The binder covers a largely nonpolar surface of the bacterial toxin CcdB, formed by the target's C-terminal helix and the neighbouring strands and loops. It is a 90-residue, three-helix minibinder. All structures and binding changes here come from a computational model assessing predicted interfaces, and none is measured.

Target sequence: MQFDVYEYKRTSHYQLFVDVQSNILDTPGFRMAIPLVDASLLSEKVSKELLPIVQLNGTAYRLKTDDVVSVSKSVFGDKVGSLAIYETEIKDAINMLFWGV

Starting binder: GLSKKRQKKARKFLRKQYKKQKKRLLKRIAEAGPENAKDMMDLFMAFMLIMYVPMKKMLAAAENDEEFEKALKKLDKMFNEMFDALFGKN

Predicted structure:
């Protein structure tokens, strides 16, 4: 479901993904998702509007919005939480991506 | 990745597509009525997300300026076709 966070089933550069695709659109076999990285891995100079900081299960992450990908539904692992409380911040970051900043 | 010059062109193209396709969407919302606006805006964001990925791949694959410009023209057609697929033809 939109804003649910999943582990990735396979070895990858990214281990956590947030589903950002609207629930009204079914795409057979995939969902649009944004990878999460530990917030300490990115410089404070990196835009917090484009790459927002979120709290998930007591850990701070940043959404790598510019790395949005299509993810096969078959490789989503366990659901580890939800970022629905950050819906506004996530949608603002996605729109900022389209405006080319 | 892309050169700085091509990155700027890609961002400008994406912004132009966003503005163009959103204008088309707003006309469809006006015709459909305001109760449809939230769902249509949500679908529009999904449309743009889905198009963003092939746009990046096609533009990164261009080996020269001619191929890059040709990719932009093809992408313009693909944006229009995907919009029609999701929101219907008039």
């Amino acid at each position: 479901m939109q804003f649910d966070v999943y582990e990735y089933k396979r070895t990858s550069h990214y281990q956590l993904f947030v589903d950002v695709q609207s629930n009204i659109l079914d795409t057979p076999g995939f969902r649009m998702a944004i990878p999460l990285v530990d917030a300490s891995l990115l410089s404070e100079k990196v835009s917090k509007e484009l790459l927002p900081i979120v709290q998930l299960n007591g850990t701070a992450y940043r959404l790598k919005t510019d790395d949005v990908v299509s993810v096969s539904k078959s490789v989503f692992g366990d659901k580890v939480g939800s970022l629905a409380i950050y819906e506004t911040e996530i949608k603002d970051a996605i729109n900022m991506l389209f405006w080319g900043v | 990745g892309l050169s700085k010059k091509r990155q700027k062109k890609a961002r400008k193209f994406l912004r132009k597509q966003y503005k163009k396709q959103k204008k088309r969407l707003l006309k469809r919302i006006a015709e459909a009525g305001p109760e449809n606006a939230k769902d249509m805006m949500d679908l529009f964001m999904a449309f743009m997300l889905i198009m963003y990925v092939p746009m990046k791949k096609m533009l990164a694959a261009a080996e020269n300026d001619e191929e890059f410009e040709k990719a932009l023209k093809k992408l313009d057609k693909m944006f229009n076709e995907m919009f029609d697929a999701l929101f219907g033809k008039n």

Initially, the binder's first helix lies against target Phe98, Trp99 and Gly100, while its second crosses target Ile24, Leu25, Met32, Lys91, Ile94 and the stretch from Asp66 to Val69. Every swap is made in the binder, starting from the parent sequence, the best design so far.

Step 1 pairs Asp39→Glu with Lys56→Arg, and the modelled interface deteriorates. Both sit in helix 2. Arg56 keeps the lysine's hydrogen bond to the target's Asp66 backbone and adds one to Val68, while binder Val53 gains contact with target Met32. Glu39, however, only grazes target Ile24, against which the aspartate rested. That loss may outweigh the gains, though neither swap is tested alone.

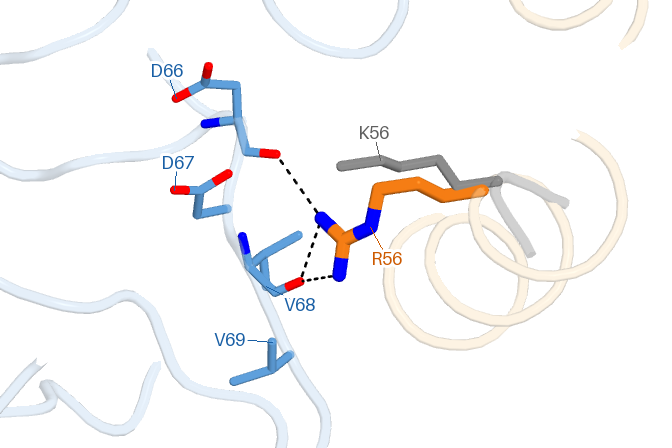
Lys56→Arg beside target Asp66, Val68 and Val69, with the old side chain gray, the new one orange and target residues blue. Only one of the repeated predictions is pictured each time, with dashes for its possible hydrogen bonds; the description keeps to bonds found in a majority of the models.

Step 2, Leu59→Phe in helix 2, is predicted to be severely damaging. The leucine has no steady contact with the target, yet the variant cannot be docked with confidence. A bulky ring may disturb the binder's own packing.

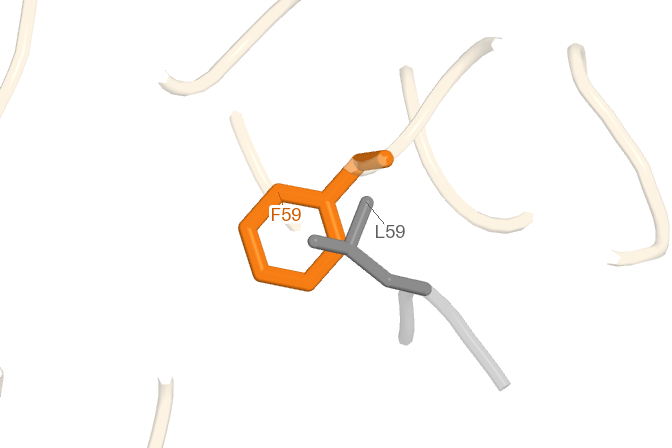
Leu59→Phe laid onto the parent's pose, with no target residue close enough to draw.

In step 3, Leu14→Met is expected to reduce affinity sharply. This helix 1 leucine rests against target Phe98, and methionine leaves no reliable binding arrangement. Both are nonpolar, which suggests that leucine's particular shape matters.

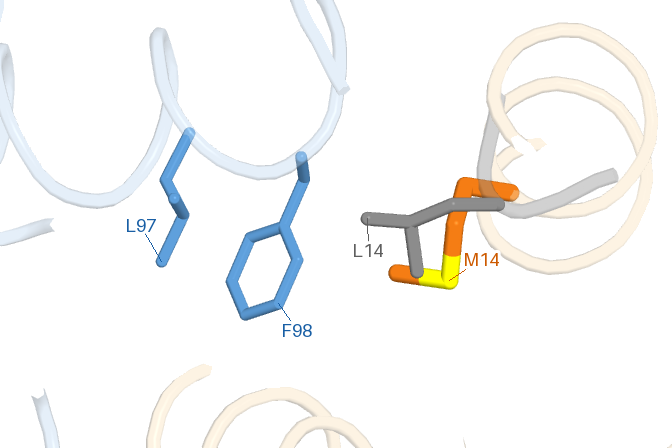
Leu14→Met near target Leu97 and Phe98.

With Leu72→Met in step 4, the modelled interface deteriorates badly. This helix 3 position makes no lasting target contact, so interface contacts do not explain why the placement becomes uncertain.

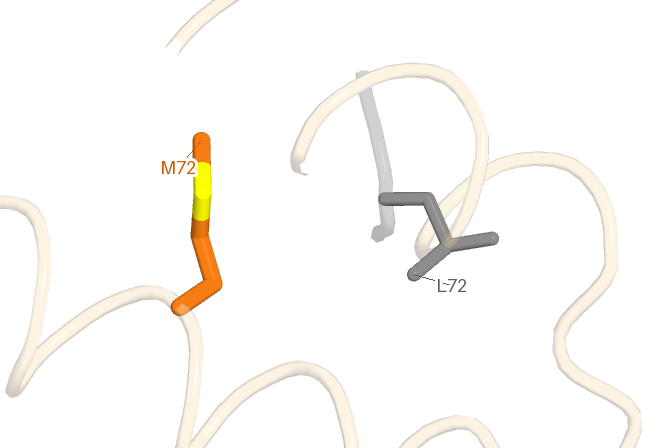
Leu72→Met overlaid on the parent's pose, with no target residue near enough to show.

Step 5 combines Gln7→Arg in helix 1 with Met41→Glu in helix 2, and the modelled interface improves. Neither position steadily touches the target, before or after. Binder Val53 picks up target Met32, but it also does so in step 1, so the cause remains unclear. Both swaps enter the parent sequence.

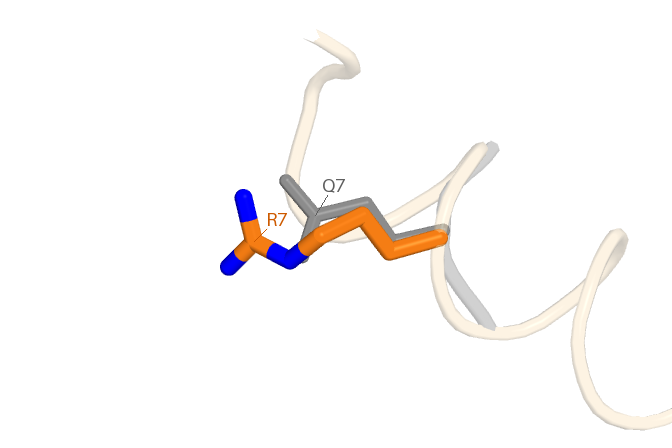
Gln7→Arg, with no target residue within drawing range.

Arg15→Gly with Asp39→Ala, step 6, is predicted to be damaging. In helix 1, Arg15 lies against target Trp99 and hydrogen-bonds to its backbone, whereas glycine merely brushes target Phe98. Binder Lys19 also loses Trp99, and Ala39 scarcely reaches target Ile24. Trimming these side chains plausibly leaves both patches poorly covered.

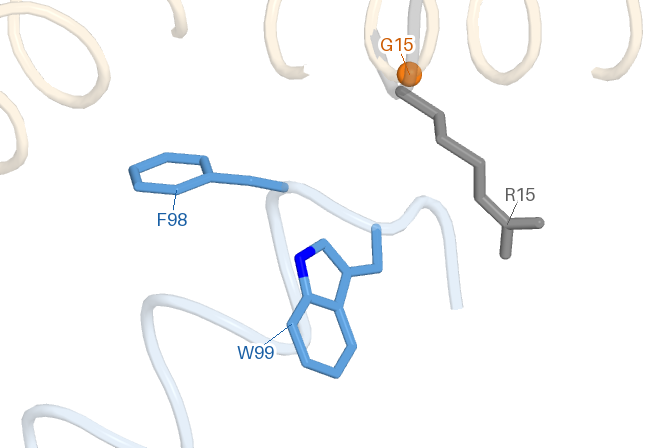
Arg15→Gly beside target Phe98 and Trp99.

Step 7 makes Ile50→Phe in helix 2 and is expected to reduce affinity. The isoleucine packs against target Phe30 and Met32. The ring keeps both and reaches target Gln21, Leu25 and Thr27, while binder Leu49 gains target Val68. Broader contact need not mean better fit, and the ring may crowd this site.

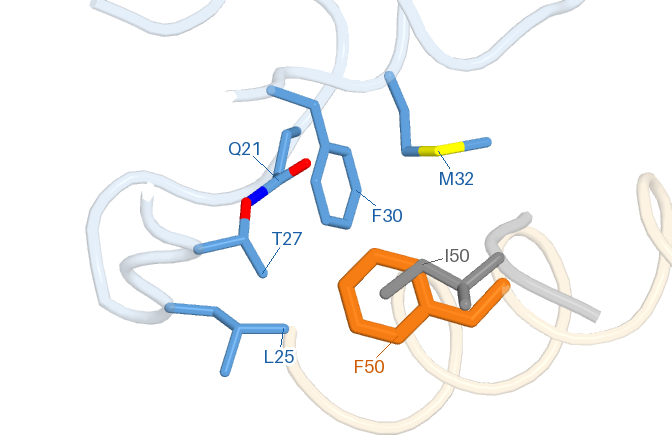
Ile50→Phe among target Gln21, Leu25, Thr27, Phe30 and Met32.

Asp76→Ala, in step 8, is predicted to be tolerated, with little change. Neither side chain engages the target from this helix 3 position. The parent sequence keeps its aspartate.

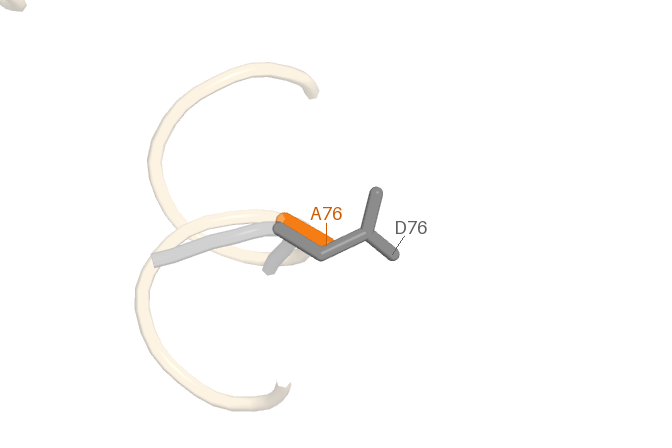
Asp76→Ala, with no target residue close enough to draw.

Step 9 brings Leu14→Ala and Leu86→Phe, and the modelled interface deteriorates greatly. Ala14 touches target Trp99 instead of Phe98, while Phe86 in helix 3 presses on target Leu25, which the leucine only skimmed. The binder shifts: its Arg15 trades target Trp99 for the Gly100 backbone, its Arg11 loses Gly100, and its Tyr18 and Met48 gain target Val101 and Trp99, respectively. Either swap could drive the rearrangement.

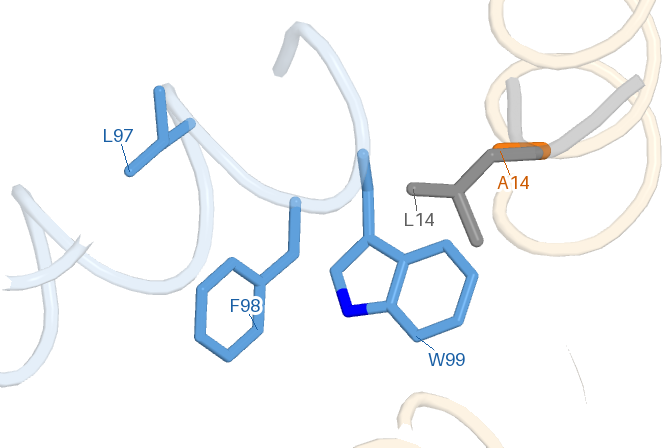
Leu14→Ala near target Leu97, Phe98 and Trp99.

Together, Leu14→Phe, Tyr18→Ser and Pro34→Asp are expected to reduce affinity in step 10. Phe14 retains target Phe98, but its helix 1 neighbour Ser18 touches only Trp99, where the tyrosine spanned both rings. Position 34 stays off the target. Binder Met45 gains Phe98, while binder Arg11 and Leu49 lose target Gly100 and Met32, respectively. Reduced aromatic packing is one possible cause.

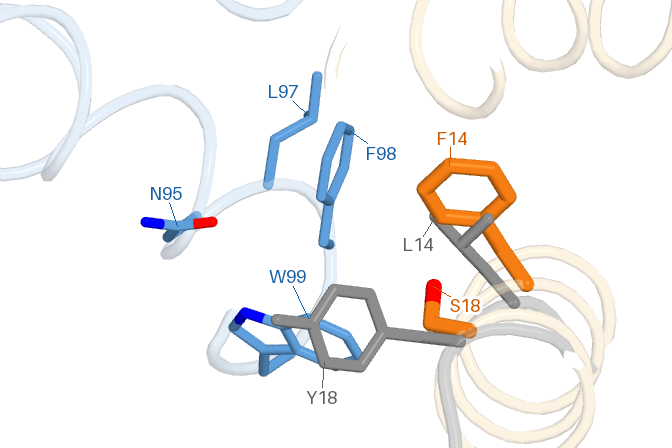
Tyr18→Ser and Leu14→Phe with target Asn95, Leu97, Phe98 and Trp99.

Step 11 introduces Leu14→Asp, Leu43→Ser and Tyr52→Val, a set predicted to be highly damaging. In the parent, Leu14 meets target Phe98, while from helix 2 Leu43 meets target Leu25 and Tyr52 covers target Val68 and Leu97. No dependable complex emerges, perhaps because every replacement offers less nonpolar surface.

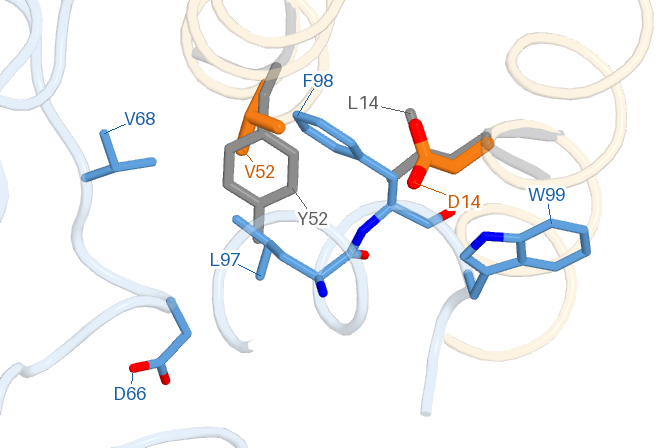
Tyr52→Val and Leu14→Asp laid onto the parent's pose, near target Asp66, Val68, Leu97, Phe98 and Trp99.

For Arg15→Tyr with Tyr52→Glu, step 12, the modelled interface deteriorates steeply. The binder's position becomes uncertain. Tyr15 replaces the arginine that bonded to target Trp99, and Glu52 would put a negative charge beside the target's nonpolar Val68 and Leu97 and acidic Asp66. The latter looks unfavorable, but the effects cannot be separated.

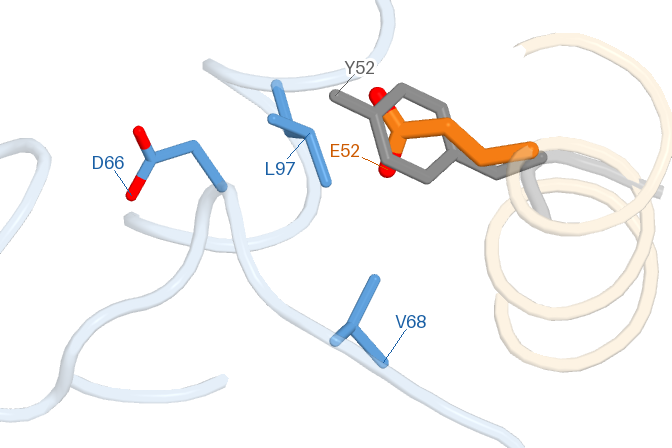
Tyr52→Glu overlaid on the parent's pose, beside target Asp66, Val68 and Leu97.

Step 13, Leu26→Lys, leaves predicted affinity essentially unchanged. This helix 1 position has no steady target contact with either residue, and the swap is not kept.

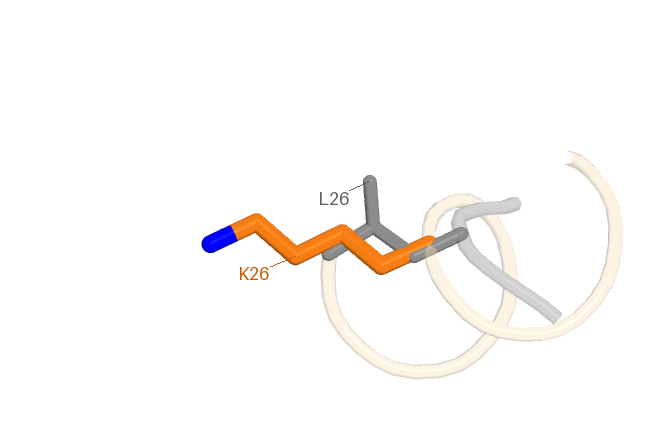
Leu26→Lys, with no target residue near enough to show.

Leu14→Ile and Leu49→Tyr, in step 14, are expected to reduce affinity drastically. Both leucines contact target Phe98, and Leu49, in helix 2, also nestles against target Met32 and Ile94. The variant finds no convincing placement. Altered branching at 14 or a large, polar-tipped ring at 49 could spoil the fit.

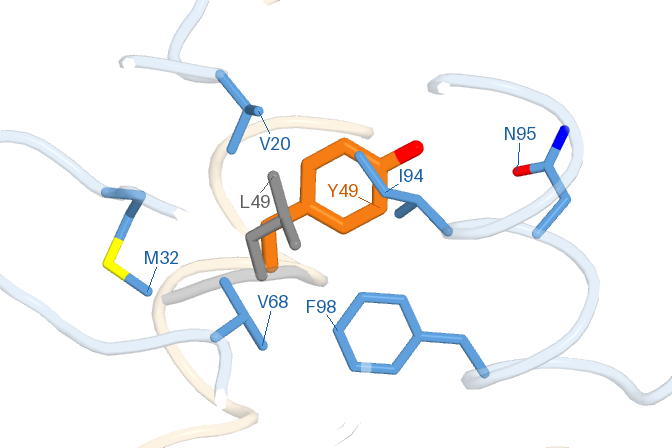
Leu49→Tyr among target Val20, Met32, Val68, Ile94, Asn95 and Phe98.

Step 15 combines Arg15→Trp, Ala32→Glu and Pro54→Ala, and is predicted to be advantageous. Trp15 lies against target Trp99 without arginine's backbone hydrogen bond, and binder Lys19 loses that contact. Binder positions 32 and 54 stay clear of the target. Tryptophan packing may help, as may removing a proline from helix 2, but no swap can be credited individually. All three join the parent sequence.

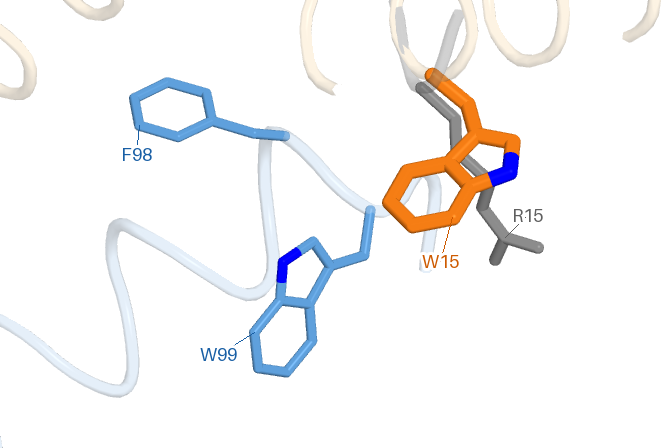
Arg15→Trp beside target Phe98 and Trp99.

In step 16, Leu49→Phe makes the modelled interface deteriorate severely. The leucine now sits among target Met32, Val68, Ile94 and Phe98, and with phenylalanine no credible docking remains. Since the replacement is also nonpolar, size or shape is the likely problem.

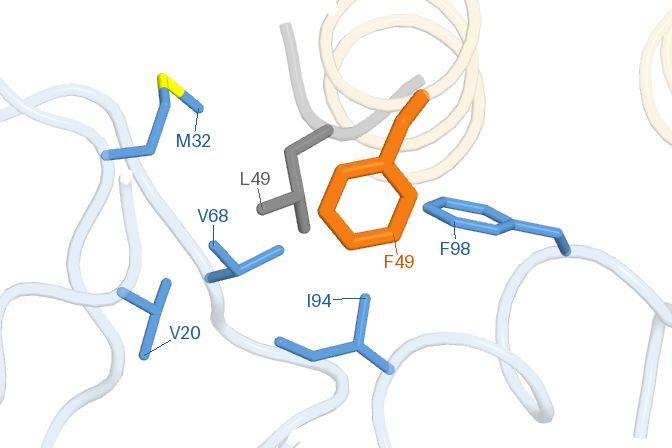
Leu49→Phe laid onto the parent's pose, among target Val20, Met32, Val68, Ile94 and Phe98.

Step 17 tries Leu49→Lys, which is predicted to be very damaging. Again the complex is unresolved. Lysine would bury a charge in the greasy pocket that leucine fills, and the variants together suggest a need for a compact, nonpolar side chain.

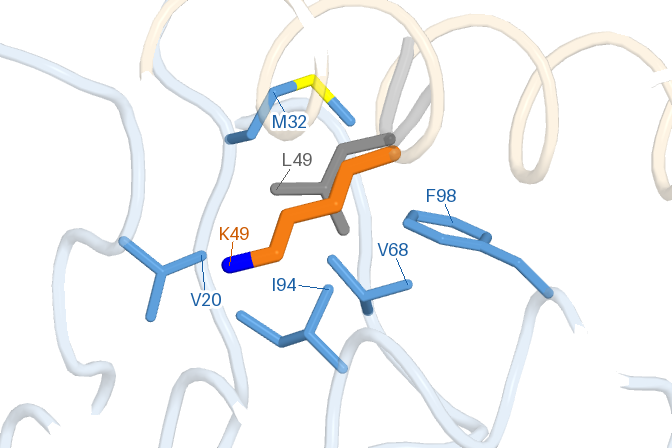
Leu49→Lys overlaid on the parent's pose, among target Val20, Met32, Val68, Ile94 and Phe98.

Ala46→Asp, step 18, is expected to enhance affinity. The helix 2 alanine touches only target Leu25. Aspartate keeps that contact, settles against target Ser22 and hydrogen-bonds to both its side chain and its backbone. A short carboxylate seems well matched to this loop's hydrogen-bond donors, and the swap is carried forward.

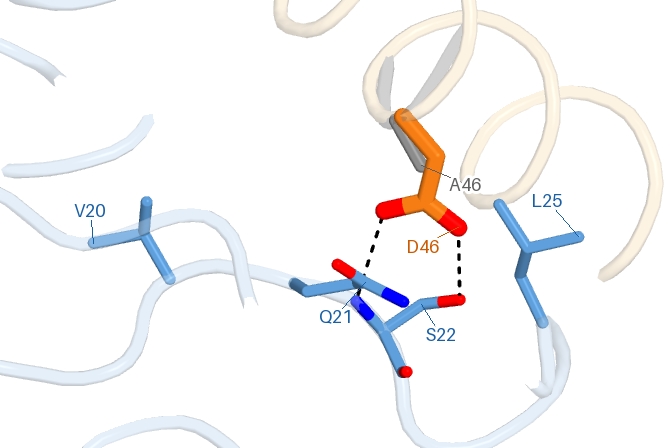
Ala46→Asp beside target Val20, Gln21, Ser22 and Leu25.

Step 19 makes Asp42→Asn, Asp46→Ala and Tyr52→Gln, and the modelled interface deteriorates heavily. These helix 2 swaps remove the charge paired with target Lys91, the group bonded to target Ser22, and the tyrosine that covers target Val68 and Leu97 and now bonds to the Asp66 backbone. No trustworthy arrangement survives. Alanine at 46 supports a complex in earlier parents, so that reversal alone is unlikely to explain the collapse.

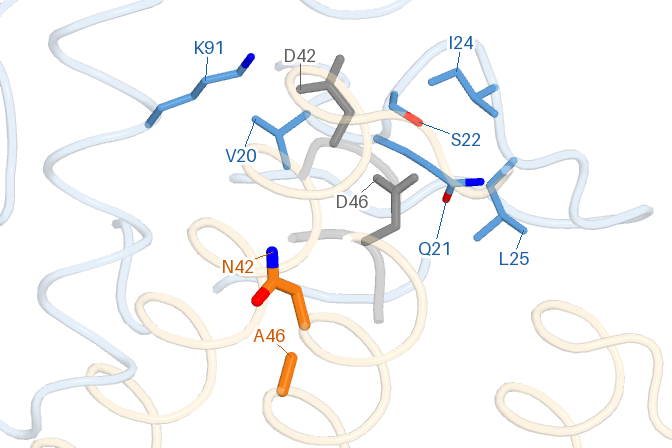
Asp46→Ala and Asp42→Asn laid onto the parent's pose, near target Ser22, Ile24, Leu25 and Lys91.

The best design is the one from step 18, carrying Gln7→Arg, Arg15→Trp, Ala32→Glu, Met41→Glu, Ala46→Asp and Pro54→Ala. Its modelled interface is confident and greatly improved over the start.

Final binder: GLSKKRRKKARKFLWKQYKKQKKRLLKRIAEEGPENAKDMEDLFMDFMLIMYVAMKKMLAAAENDEEFEKALKKLDKMFNEMFDALFGKN

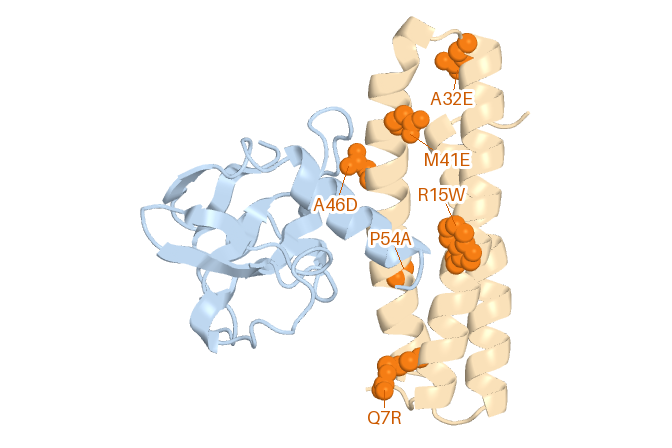
The final complex, with the target pale blue, the binder pale orange and side chains that differ from the start as orange spheres.

Against CcdB, the predictions favor a closely fitted nonpolar centre. They prefer leucine at binder position 14, against target Phe98, and at 49, in the pocket of target Met32, Val68, Ile94 and Phe98. Isoleucine suits position 50 beside target Phe30 and Met32. Binder Leu43, Met45, Met48 and Val53 complete this surface. Aromatic residues flank it, with Trp15 and Tyr18 at target Trp99 and Tyr52 over target Val68 and Leu97, although these positions change only in combinations.

Around the rim, the predictions favor an aspartate at binder position 46 to hydrogen-bond with target Ser22, the only gain traced to a single swap. The best design also retains Asp42 opposite target Lys91, Asp39 against target Ile24 and Lys56 at the target's Asp66 backbone. The modelled results argue against rings at binder positions 49 and 50, buried charge at 49, and even mild changes to binder Leu14, Leu59 and Leu72, though the last two make no steady contact with the target.